A phenylalanine on a helical face crowded with glutamates was the landmark of this site on an HPt domain-containing protein from Rhodobacterales. The binder was an antibody Fv.

Target: MIDWSQVKSLRADVGPEDFDEVVELFLEEVEEVVTRLKQDADVNELENDLHFLKGSAMNLGFSEFSALCQDGELRAAEGRGDEINLSKVVECYAVSKKAFVTDLPQVLH

Starting design: VH: QVQLVQSGAEVKKPGASVKVSCKAFGYRFLGSNIHWVRQAPGQGLEWVGWIMAILGETNYAQKFQGRVTMTRDTSISTAYMELSRLRSDDTAVYYCARAYMNKRPLDIWGQGTMVTVSS VL: DIQMTQSPSSVSASVGDRVTIACRASESVNTSLNWYQQRPGKAPQLLIYAASNLQSGVPSRFSGSGSGTDFTLTINSLQPEDFATYYCQQSKLDTWTFGGGTKLEIK

A model of the two together, with the target as the first chain:
């Protein structure tokens, strides 16, 4: 679910003093996109949206979510955006975020 | 008063390198991608690449691969572009511009930095 | 890299005229197409994003249309301040490109 070694690598790269703000910014941007996918997905933007989510998910250690976004990105690039299971993408994000937020304090203490 | 302020004009000889700075004011720097765009005298705009302020990840136009390096220092809200092995046809005004959050357009531009390469 | 072609490269027009500028992408960019205005000696300024959305503060005489590979910027009832160079720019993925520009001059 969460690659905690990647999370620790992110913290080392940005520094402990910036880490909380960086996580907040990533989650804020990701949730803006995920909310759009849930409520009002634009077929013309799916490739870009899923590309962004894939990259952000990798940096936050959301490995399963990143893999789903990569599969979706490939389908959108082939013009098959209507075949993407967006409900599964949205649900995988919700599960990944819950696990991340719940366990983060323990992992970093 | 969101703005980007760039370093001053540079004059270089062929084969040298130049490093241009772009300091951000009035917004959360970590939330931006900083793009670099150049314009040779009398010519159009040419995209050089961008850097993500959060992680320092970069993407460069194929033309500049191997000659450009983009970096940033988040502690002073500043992005940098370094172009090496300069040629006379690298003479241009170099702009930085922000895309606040991924996929946003370039809504704030720096004033530009003239780089002149002459022998 | 996606190549962007603008036409015409220059156009002469009078105050009050309607002008259209075309932009063509070498492959589909969907609606990830932006327009910028550059007045002489100034940095570019964003006019239109995502093909058809006006940036805040841009007069309503500017409009954009198109999707895929063919895009148009329209300026209705030209004003003196509209004489500038206009650029299209694709933002589909991580590699962006500008069109060659269209210079709009006073006739």
């Amino acid at each position: 679910m969460i690659d905690w070694s990647q999370v620790k690598s992110l913290r080392a790269d940005v520094g402990p003093e910036d880490f909380d703000e960086v996580v907040e910014l990533f989650l804020e941007e990701v949730e803006e996109v995920v909310t759009r996918l849930k409520q009002d997905a634009d077929v013309n933007e799916l490739e870009n949206d899923l590309h962004f989510l894939k990259g952000s998910a990798m940096n936050l250690g959301f490995s399963e979510f990143s893999a789903l976004c990569q599969d979706g990105e490939l389908r959108a690039a082939e013009g098959r955006g209507d075949e993407i299971n967006l409900s599964k993408v949205v649900e995988c994000y919700a599960v990944s975020k819950k696990a991340f937020v719940t366990d983060l304090p323990q992992v970093l203490h | 008063q969101v703005q980007l302020v760039q370093s001053g004009a540079e004059v270089k000889k062929p084969g040298a390198s130049v490093k241009v700075s772009c300091k951000a004011f009035g917004y959360r720097f970590l939330g931006s991608n900083i793009h670099w765009v150049r314009q040779a005298p009398g010519q159009g705009l040419e995209w050089v690449g961008w850097i993500m302020a959060i992680l320092g990840e970069t993407n460069y136009a194929q033309k500049f691969q191997g000659r450009v390096t983009m970096t940033r220092d988040t502690s002073i809200s500043t992005a940098y572009m370094e172009l090496s092995r300069l040629r006379s046809d690298d003479t241009a005004v170099y702009y930085c511009a922000r895309a606040y959050m991924n996929k946003r357009p370039l809504d704030i531009w720096g004033q530009g930095t003239m780089v002149t390469v002459s022998s | 890299d996606i190549q962007m072609t603008q036409s015409p490269s220059s156009v002469s027009a009078s105050v009050g005229d309607r002008v259209t500028i075309a932009c063509r992408a070498s492959e589909s960019v969907n609606t990830s197409l932006n327009w910028y205005q550059q007045r002489p000696g100034k940095a570019p300024q964003l006019l239109i994003y995502a093909a058809s959305n006006l940036q805040s503060g841009v007069p309503s005489r500017f409009s954009g249309s198109g999707s895929g590979t063919d895009f148009t910027l329209t300026i209705n009832s030209l004003q003196p301040e509209d004489f500038a160079t206009y650029y299209c720019q694709q933002s589909k993925l991580d590699t962006w490109t500008f069109g060659g520009g269209t210079k709009l001059e006073i006739k």

All structures and binding changes here were computed predictions, not measurements. Binder residues carry HC or LC (heavy or light chain), unprefixed residues are the target's, and numbering is sequential along each chain. The reference means the best design so far.

## Trial 1: HC P105F, LC T31S

HC Pro105 had no steady target contact, while LC Thr31 hydrogen-bonded to Glu45. Introducing both mutations was predicted to raise binding greatly, making this the reference. HC Phe105 made no steady contact either, and LC Ser31 only grazed Asn44 and Glu45. The benefit may have been indirect, since HC Asn102 gained a hydrogen bond to Glu29 and its loop neighbours gained packing.

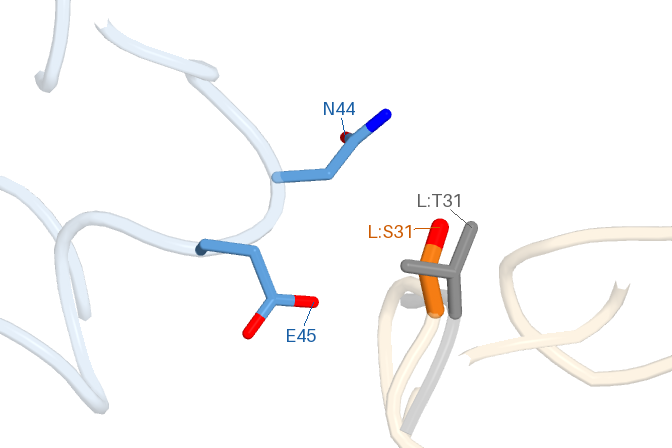
LC T31S near Asn44 and Glu45, with the old side chain gray, the new orange and target residues blue. These views use one predicted model apiece and draw its polar contacts as dashes; a bond that most other predictions lack is treated as absent in the text.

## Trial 2: LC S32H, LC L93Y

LC Ser32 hydrogen-bonded to Asn48, as did the backbone of LC Leu93, which lay against Glu47 and His51. The variant behaved as a weaker binder in the prediction. LC His32 merely rested on Asn48 and LC Tyr93 brushed Glu47, suggesting that the larger rings fitted poorly together.

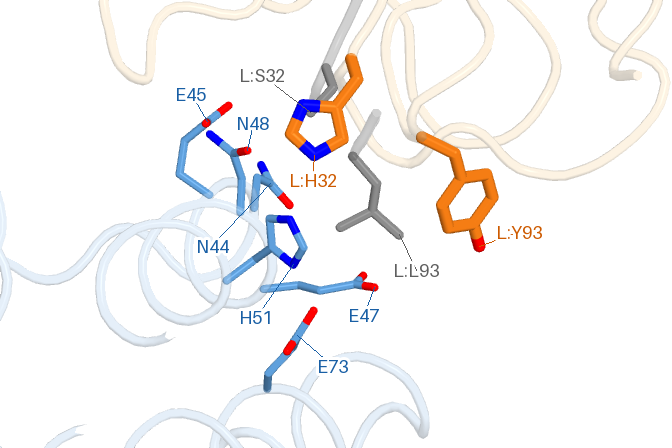
LC S32H and L93Y around Glu47, Asn48 and His51.

## Trial 3: HC N102D, LC D94K

HC Asn102, in CDR-H3, hydrogen-bonded to Glu29's side chain and backbone and touched Val33 and Phe52. LC Asp94 hydrogen-bonded to His51. For this variant, modelled association was strongly disfavored. HC Asp102 put negative charge beside Glu29, probably repelling it, and LC Lys94 lost hold of His51.

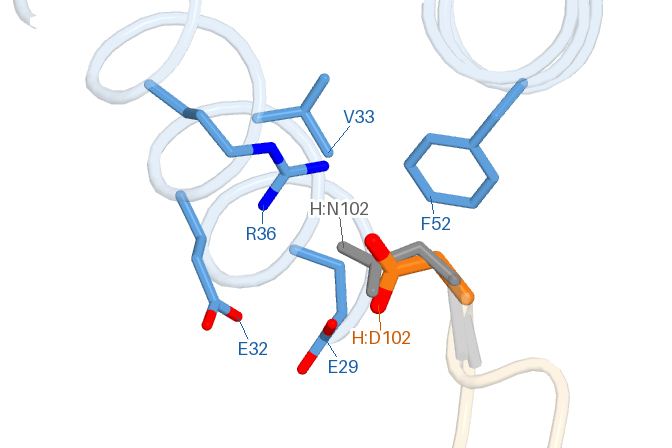
HC N102D among Glu29, Val33 and Phe52.

## Trial 4: LC N30E, LC K92I

LC Asn30 touched Asn44, and LC Lys92 formed a salt bridge with Glu47. These mutations were predicted to lower binding. LC Ile92 could not keep the bridge and LC Glu30 brought a like charge near Glu47, so both plausibly spoiled the electrostatic match.

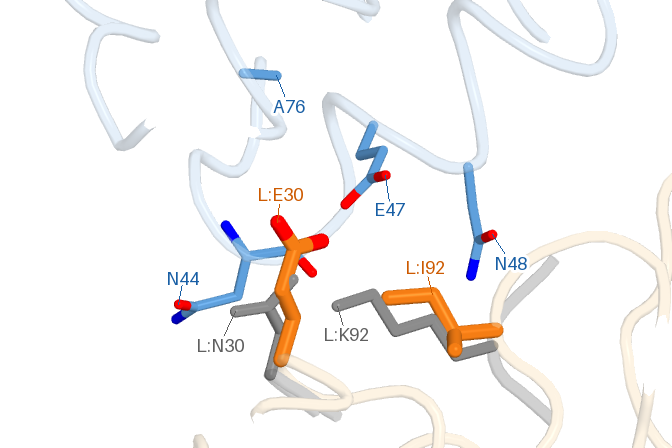
LC N30E and K92I near Asn44 and Glu47.

## Trial 5: HC R104S, LC L93G

HC Arg104 leaned on Asn48, while LC Leu93 contacted Glu47, Asn48 and His51. The variant was modelled as a compromised binder. Neither replacement held a steady contact, and LC Asp94 lost its bond to His51. Glycine may have loosened CDR-L3, though this pair alone could not assign blame.

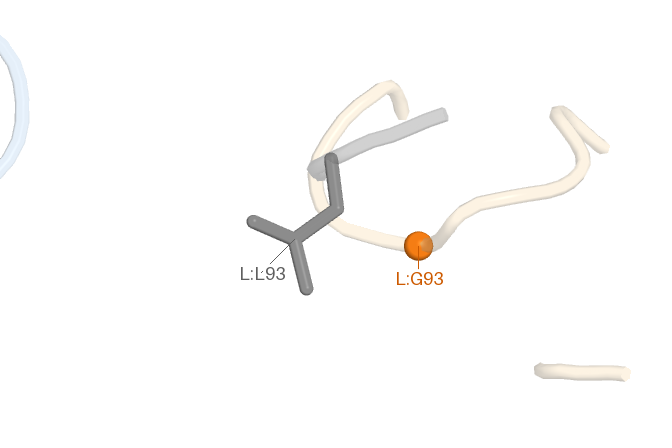
LC L93G, with the old binder overlaid on the new pose and no target residue close enough to draw.

## Trial 6: HC N102G, LC N30V

HC Asn102 engaged Glu29, Val33 and Phe52, and LC Asn30 met Asn44. With both replaced, predicted association fell far below the reference. HC Gly102 only skimmed Phe52, and LC Val30 had no lasting contact. Losing the amide's bonds to Glu29 was a likely cost.

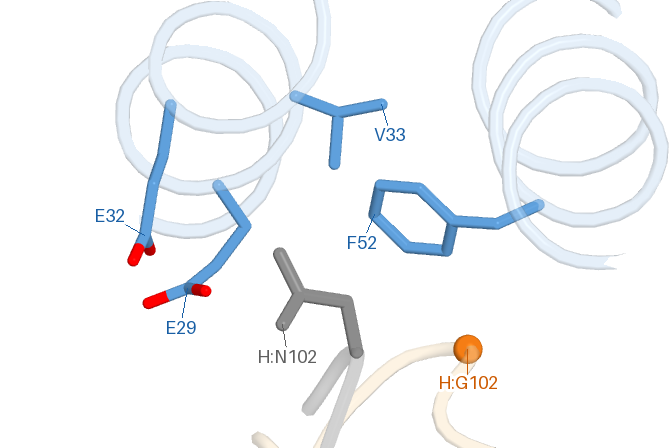
HC N102G beside Glu29, Val33 and Phe52.

## Trial 7: LC N30H, LC S32H

In CDR-L1, LC Asn30 touched Asn44 and LC Ser32 bonded to Asn48. Introducing two histidines lowered computed binding. Yet LC His30 still touched Asn44, and LC His32 hydrogen-bonded to Glu45 and Asn48. Apart from HC Asn102 leaving Val33, the contacts offered little explanation.

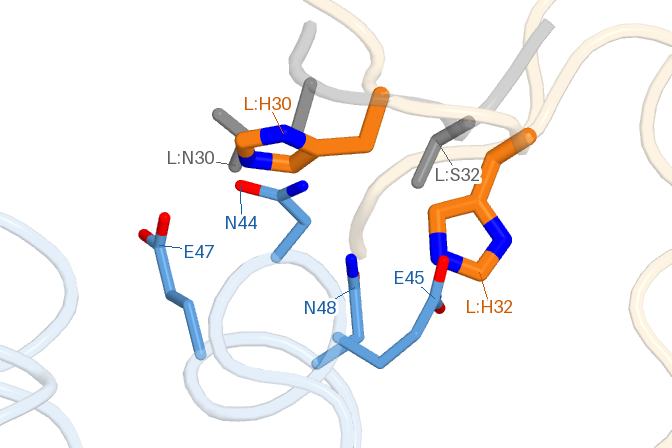
LC N30H and S32H facing Asn44, Glu45 and Asn48.

## Trial 8: HC M101Y, LC D94S

HC Met101 lay against Leu25 and Glu29, and LC Asp94 bonded to His51. The variant came out as a poorer predicted binder. HC Tyr101 reached Phe26, Glu29 and Phe52, but LC Ser94 let go of His51, which may have outweighed any aromatic packing.

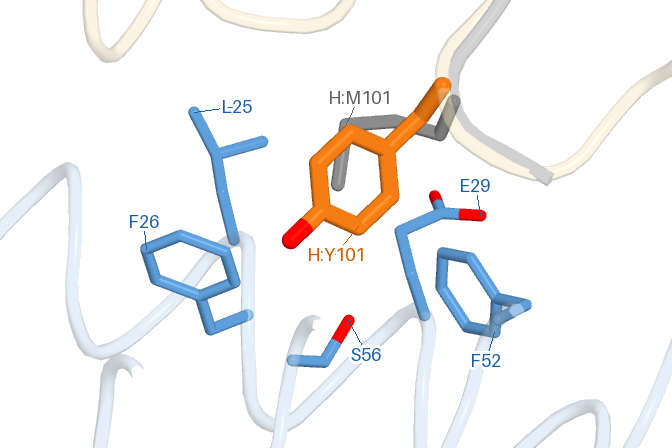
HC M101Y among Leu25, Phe26, Glu29 and Phe52.

## Trial 9: LC K92N, LC L93T

LC Lys92 paired with Glu47, and LC Leu93 sat against Glu47 and His51. For the double mutant, computed association was disfavored. Neither new residue engaged the target steadily, so the shorter, neutral side chains probably lacked the reach and charge this patch suited.

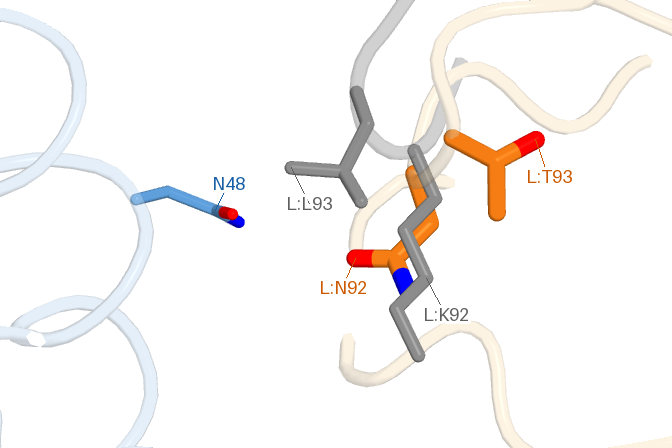
LC K92N and L93T near Asn48, with the old binder overlaid on the new pose.

## Trial 10: HC R28Q

HC Arg28, in CDR-H1, formed salt bridges with Glu24 and Glu28 and touched Glu21 and Leu25. Introducing glutamine was predicted to lower binding. HC Gln28 kept Leu25 and hydrogen-bonded to Glu21, but that apparently could not replace the charge pairing.

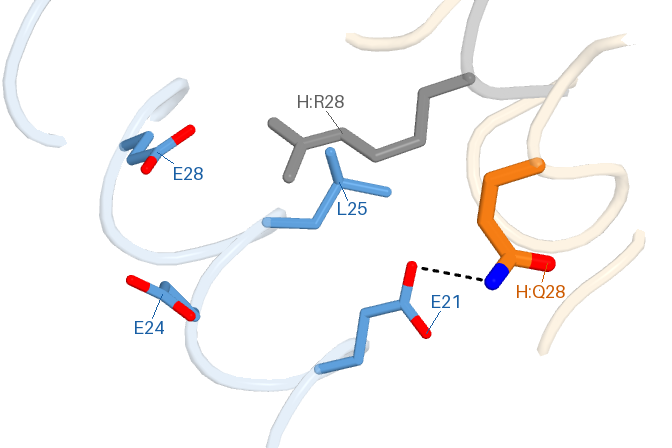
HC R28Q beside Glu21, Glu24, Leu25 and Glu28.

## Trial 11: HC I54L, HC R104N

HC Ile54, in CDR-H2, nestled against Val22 and Phe26, and HC Arg104 against Asn48. The variant was modelled as a severely compromised binder. Its placement on the target was too uncertain to interpret contacts or blame either mutation.

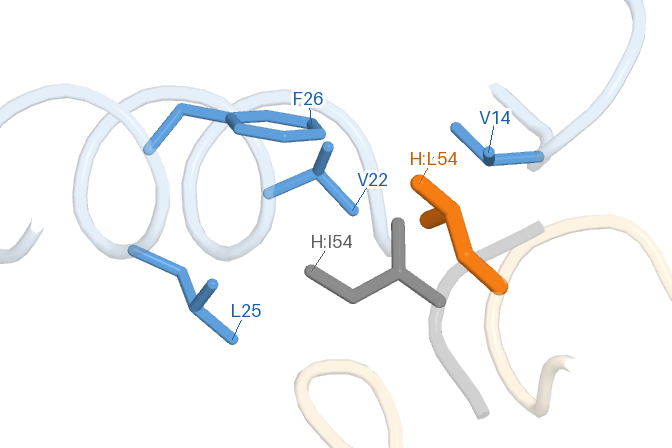
HC I54L near Val22, Leu25 and Phe26.

## Trial 12: HC Y100R, LC Q55A

HC Tyr100 only grazed Leu25 and Glu29, and LC Gln55 had no steady contact. For this pair, predicted association was favored, and the variant became the reference. HC Arg100 formed salt bridges with Glu29 and Glu32, while HC Met101 gained Phe26 and Phe52. Charge complementarity was a plausible cause, although LC Ala55, still without steady contact, was never tested separately.

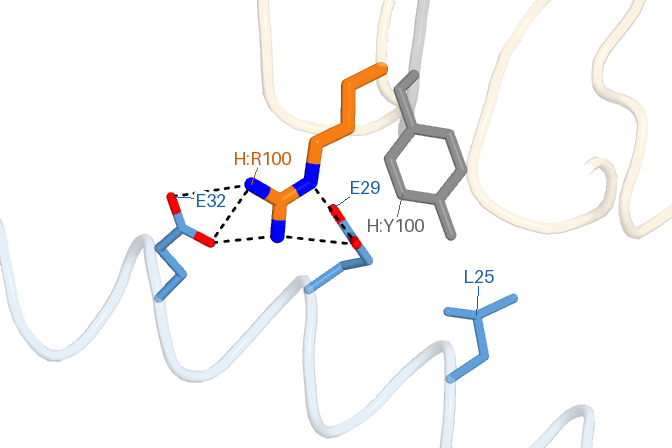
HC Y100R with Leu25, Glu29 and Glu32.

## Trial 13: HC R104M, LC S31N

HC Arg104 rested on Asn48, and LC Ser31 brushed Asn44 and Glu45. Introducing both left predicted binding about level, and the reference stayed. HC Met104 kept the Asn48 contact and LC Asn31 settled against Asn44, suggesting that charge at HC 104 was dispensable.

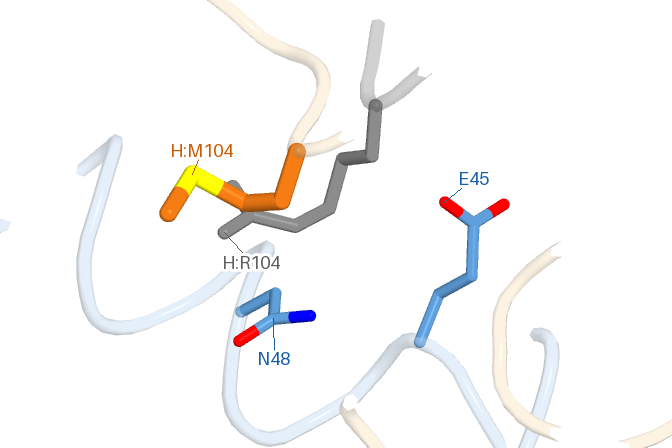
HC R104M near Glu45 and Asn48.

## Trial 14: LC S31K, LC S32Y

LC Ser31 lightly touched Asn44 and Glu45, and LC Ser32 bonded to Asn48. The variant behaved as a much weaker binder in the prediction. LC Lys31 hydrogen-bonded to Asn44 and LC Tyr32 to Asn48's backbone, but HC Leu55 left Asn59 and HC Met101 left Phe26. The added bulk may have shifted the whole Fv.

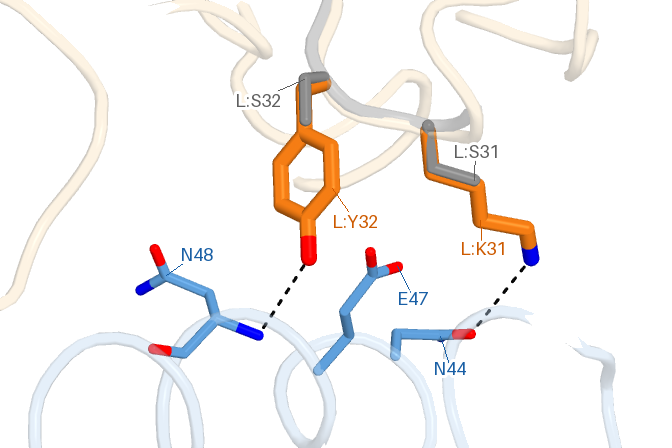
LC S31K and S32Y near Asn44, Glu47 and Asn48, with the old binder overlaid on the new pose.

## Trial 15: HC R104S

HC Arg104, lying against Asn48, was this time changed alone. Modelled association was favored, and the mutation joined the reference. HC Ser104 hydrogen-bonded to Asn48, HC Lys103 switched its salt bridge from Glu32 to Glu45, and CDR-L1 gained contacts with Asn44 and Glu47. The smaller residue probably let the loops settle differently. In hindsight, LC L93G looked the likelier problem in trial 5, though the background differed.

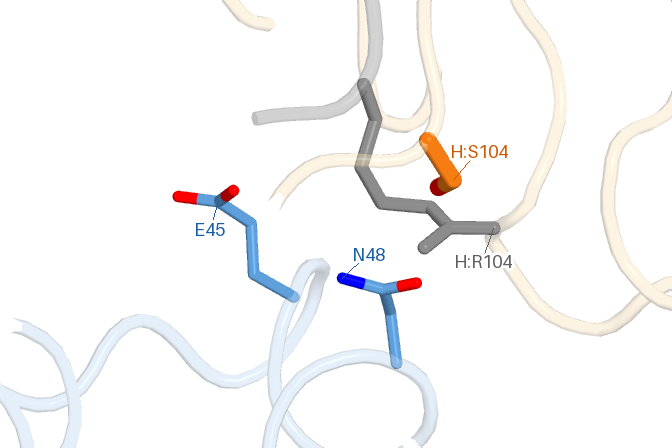
HC R104S beside Glu45 and Asn48.

## Trial 16: HC N102T, HC S104R

HC Asn102 bonded to Glu29, and both it and HC Ser104 bonded to Asn48. These mutations were predicted to lower binding. HC Thr102 kept Val33 and Phe52 but hydrogen-bonded to Glu32 instead, and HC Arg104 only rested on Asn48. Restoring arginine could itself explain the drop, leaving threonine's effect uncertain.

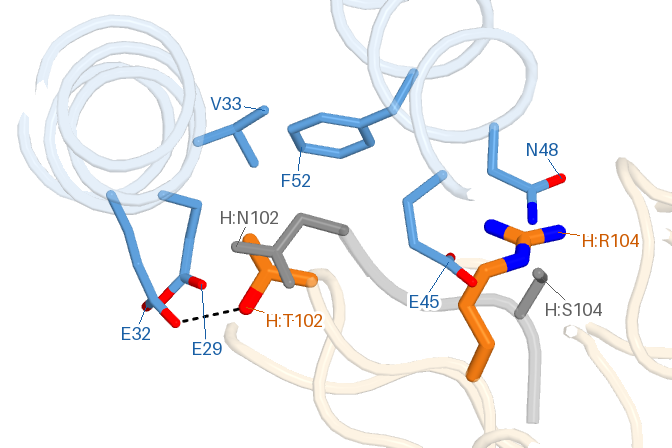
HC N102T and S104R around Glu29, Glu32, Asn48 and Phe52.

## Trial 17: HC K103G, HC S104R

HC Lys103 paired with Glu45, despite the like charge of nearby Arg36, and HC Ser104 bonded to Asn48. For this variant, computed association was disfavored. HC Gly103 had no steady contact, HC Arg104 lacked the hydrogen bond, and LC Ser31 and LC Ala50 slipped off Asn44. Again, the returning arginine obscured the other mutation's share.

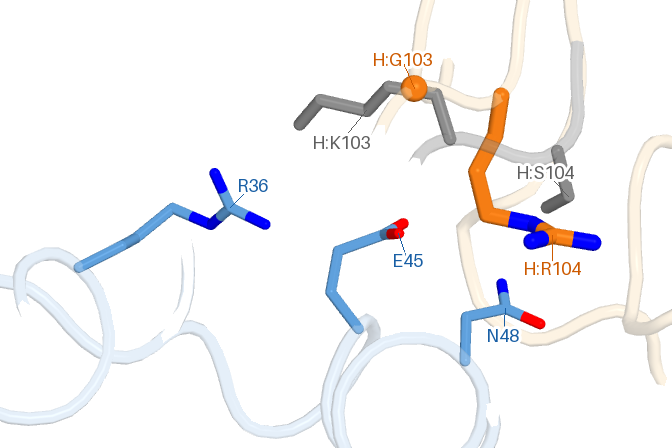
HC K103G and S104R near Arg36, Glu45 and Asn48.

## The resulting design

The best design came from trial 15 and carried HC Y100R, R104S and P105F with LC T31S and Q55A. It was predicted to bind far better than the start, with a confidently modelled interface.

Final design: VH: QVQLVQSGAEVKKPGASVKVSCKAFGYRFLGSNIHWVRQAPGQGLEWVGWIMAILGETNYAQKFQGRVTMTRDTSISTAYMELSRLRSDDTAVYYCARARMNKSFLDIWGQGTMVTVSS VL: DIQMTQSPSSVSASVGDRVTIACRASESVNSSLNWYQQRPGKAPQLLIYAASNLASGVPSRFSGSGSGTDFTLTINSLQPEDFATYYCQQSKLDTWTFGGGTKLEIK

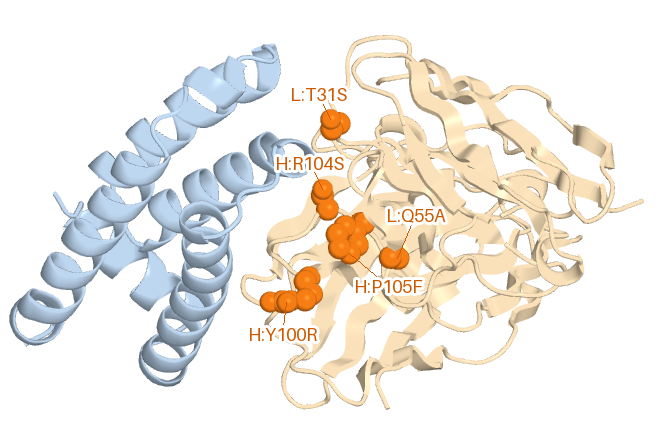
The final complex, with the target pale blue, the binder pale orange and side chains that differ from the start as orange spheres.

The predictions favored positive charge facing the target's glutamates: HC Arg28 at Glu28, HC Arg100 at Glu29 and Glu32, HC Lys103 at Glu45, and LC Lys92 at Glu47. Hydrophobic HC Ile54, HC Leu55 and HC Met101 covered the patch of Val22, Leu25, Phe26 and Phe52. Neutral hydrogen bonders suited the centre, with HC Asn102 at Glu29 and small HC Ser104 at Asn48, while polar CDR-L1 and CDR-L2 residues met Asn44.

Variants fared worse in the predictions when they put acids beside Glu29 or Glu47, rings at LC 32 or glycine at HC 102, or replaced LC Leu93 or LC Asp94. Only HC R28Q and HC R104S were tried alone, so the other preferences remained more tentative.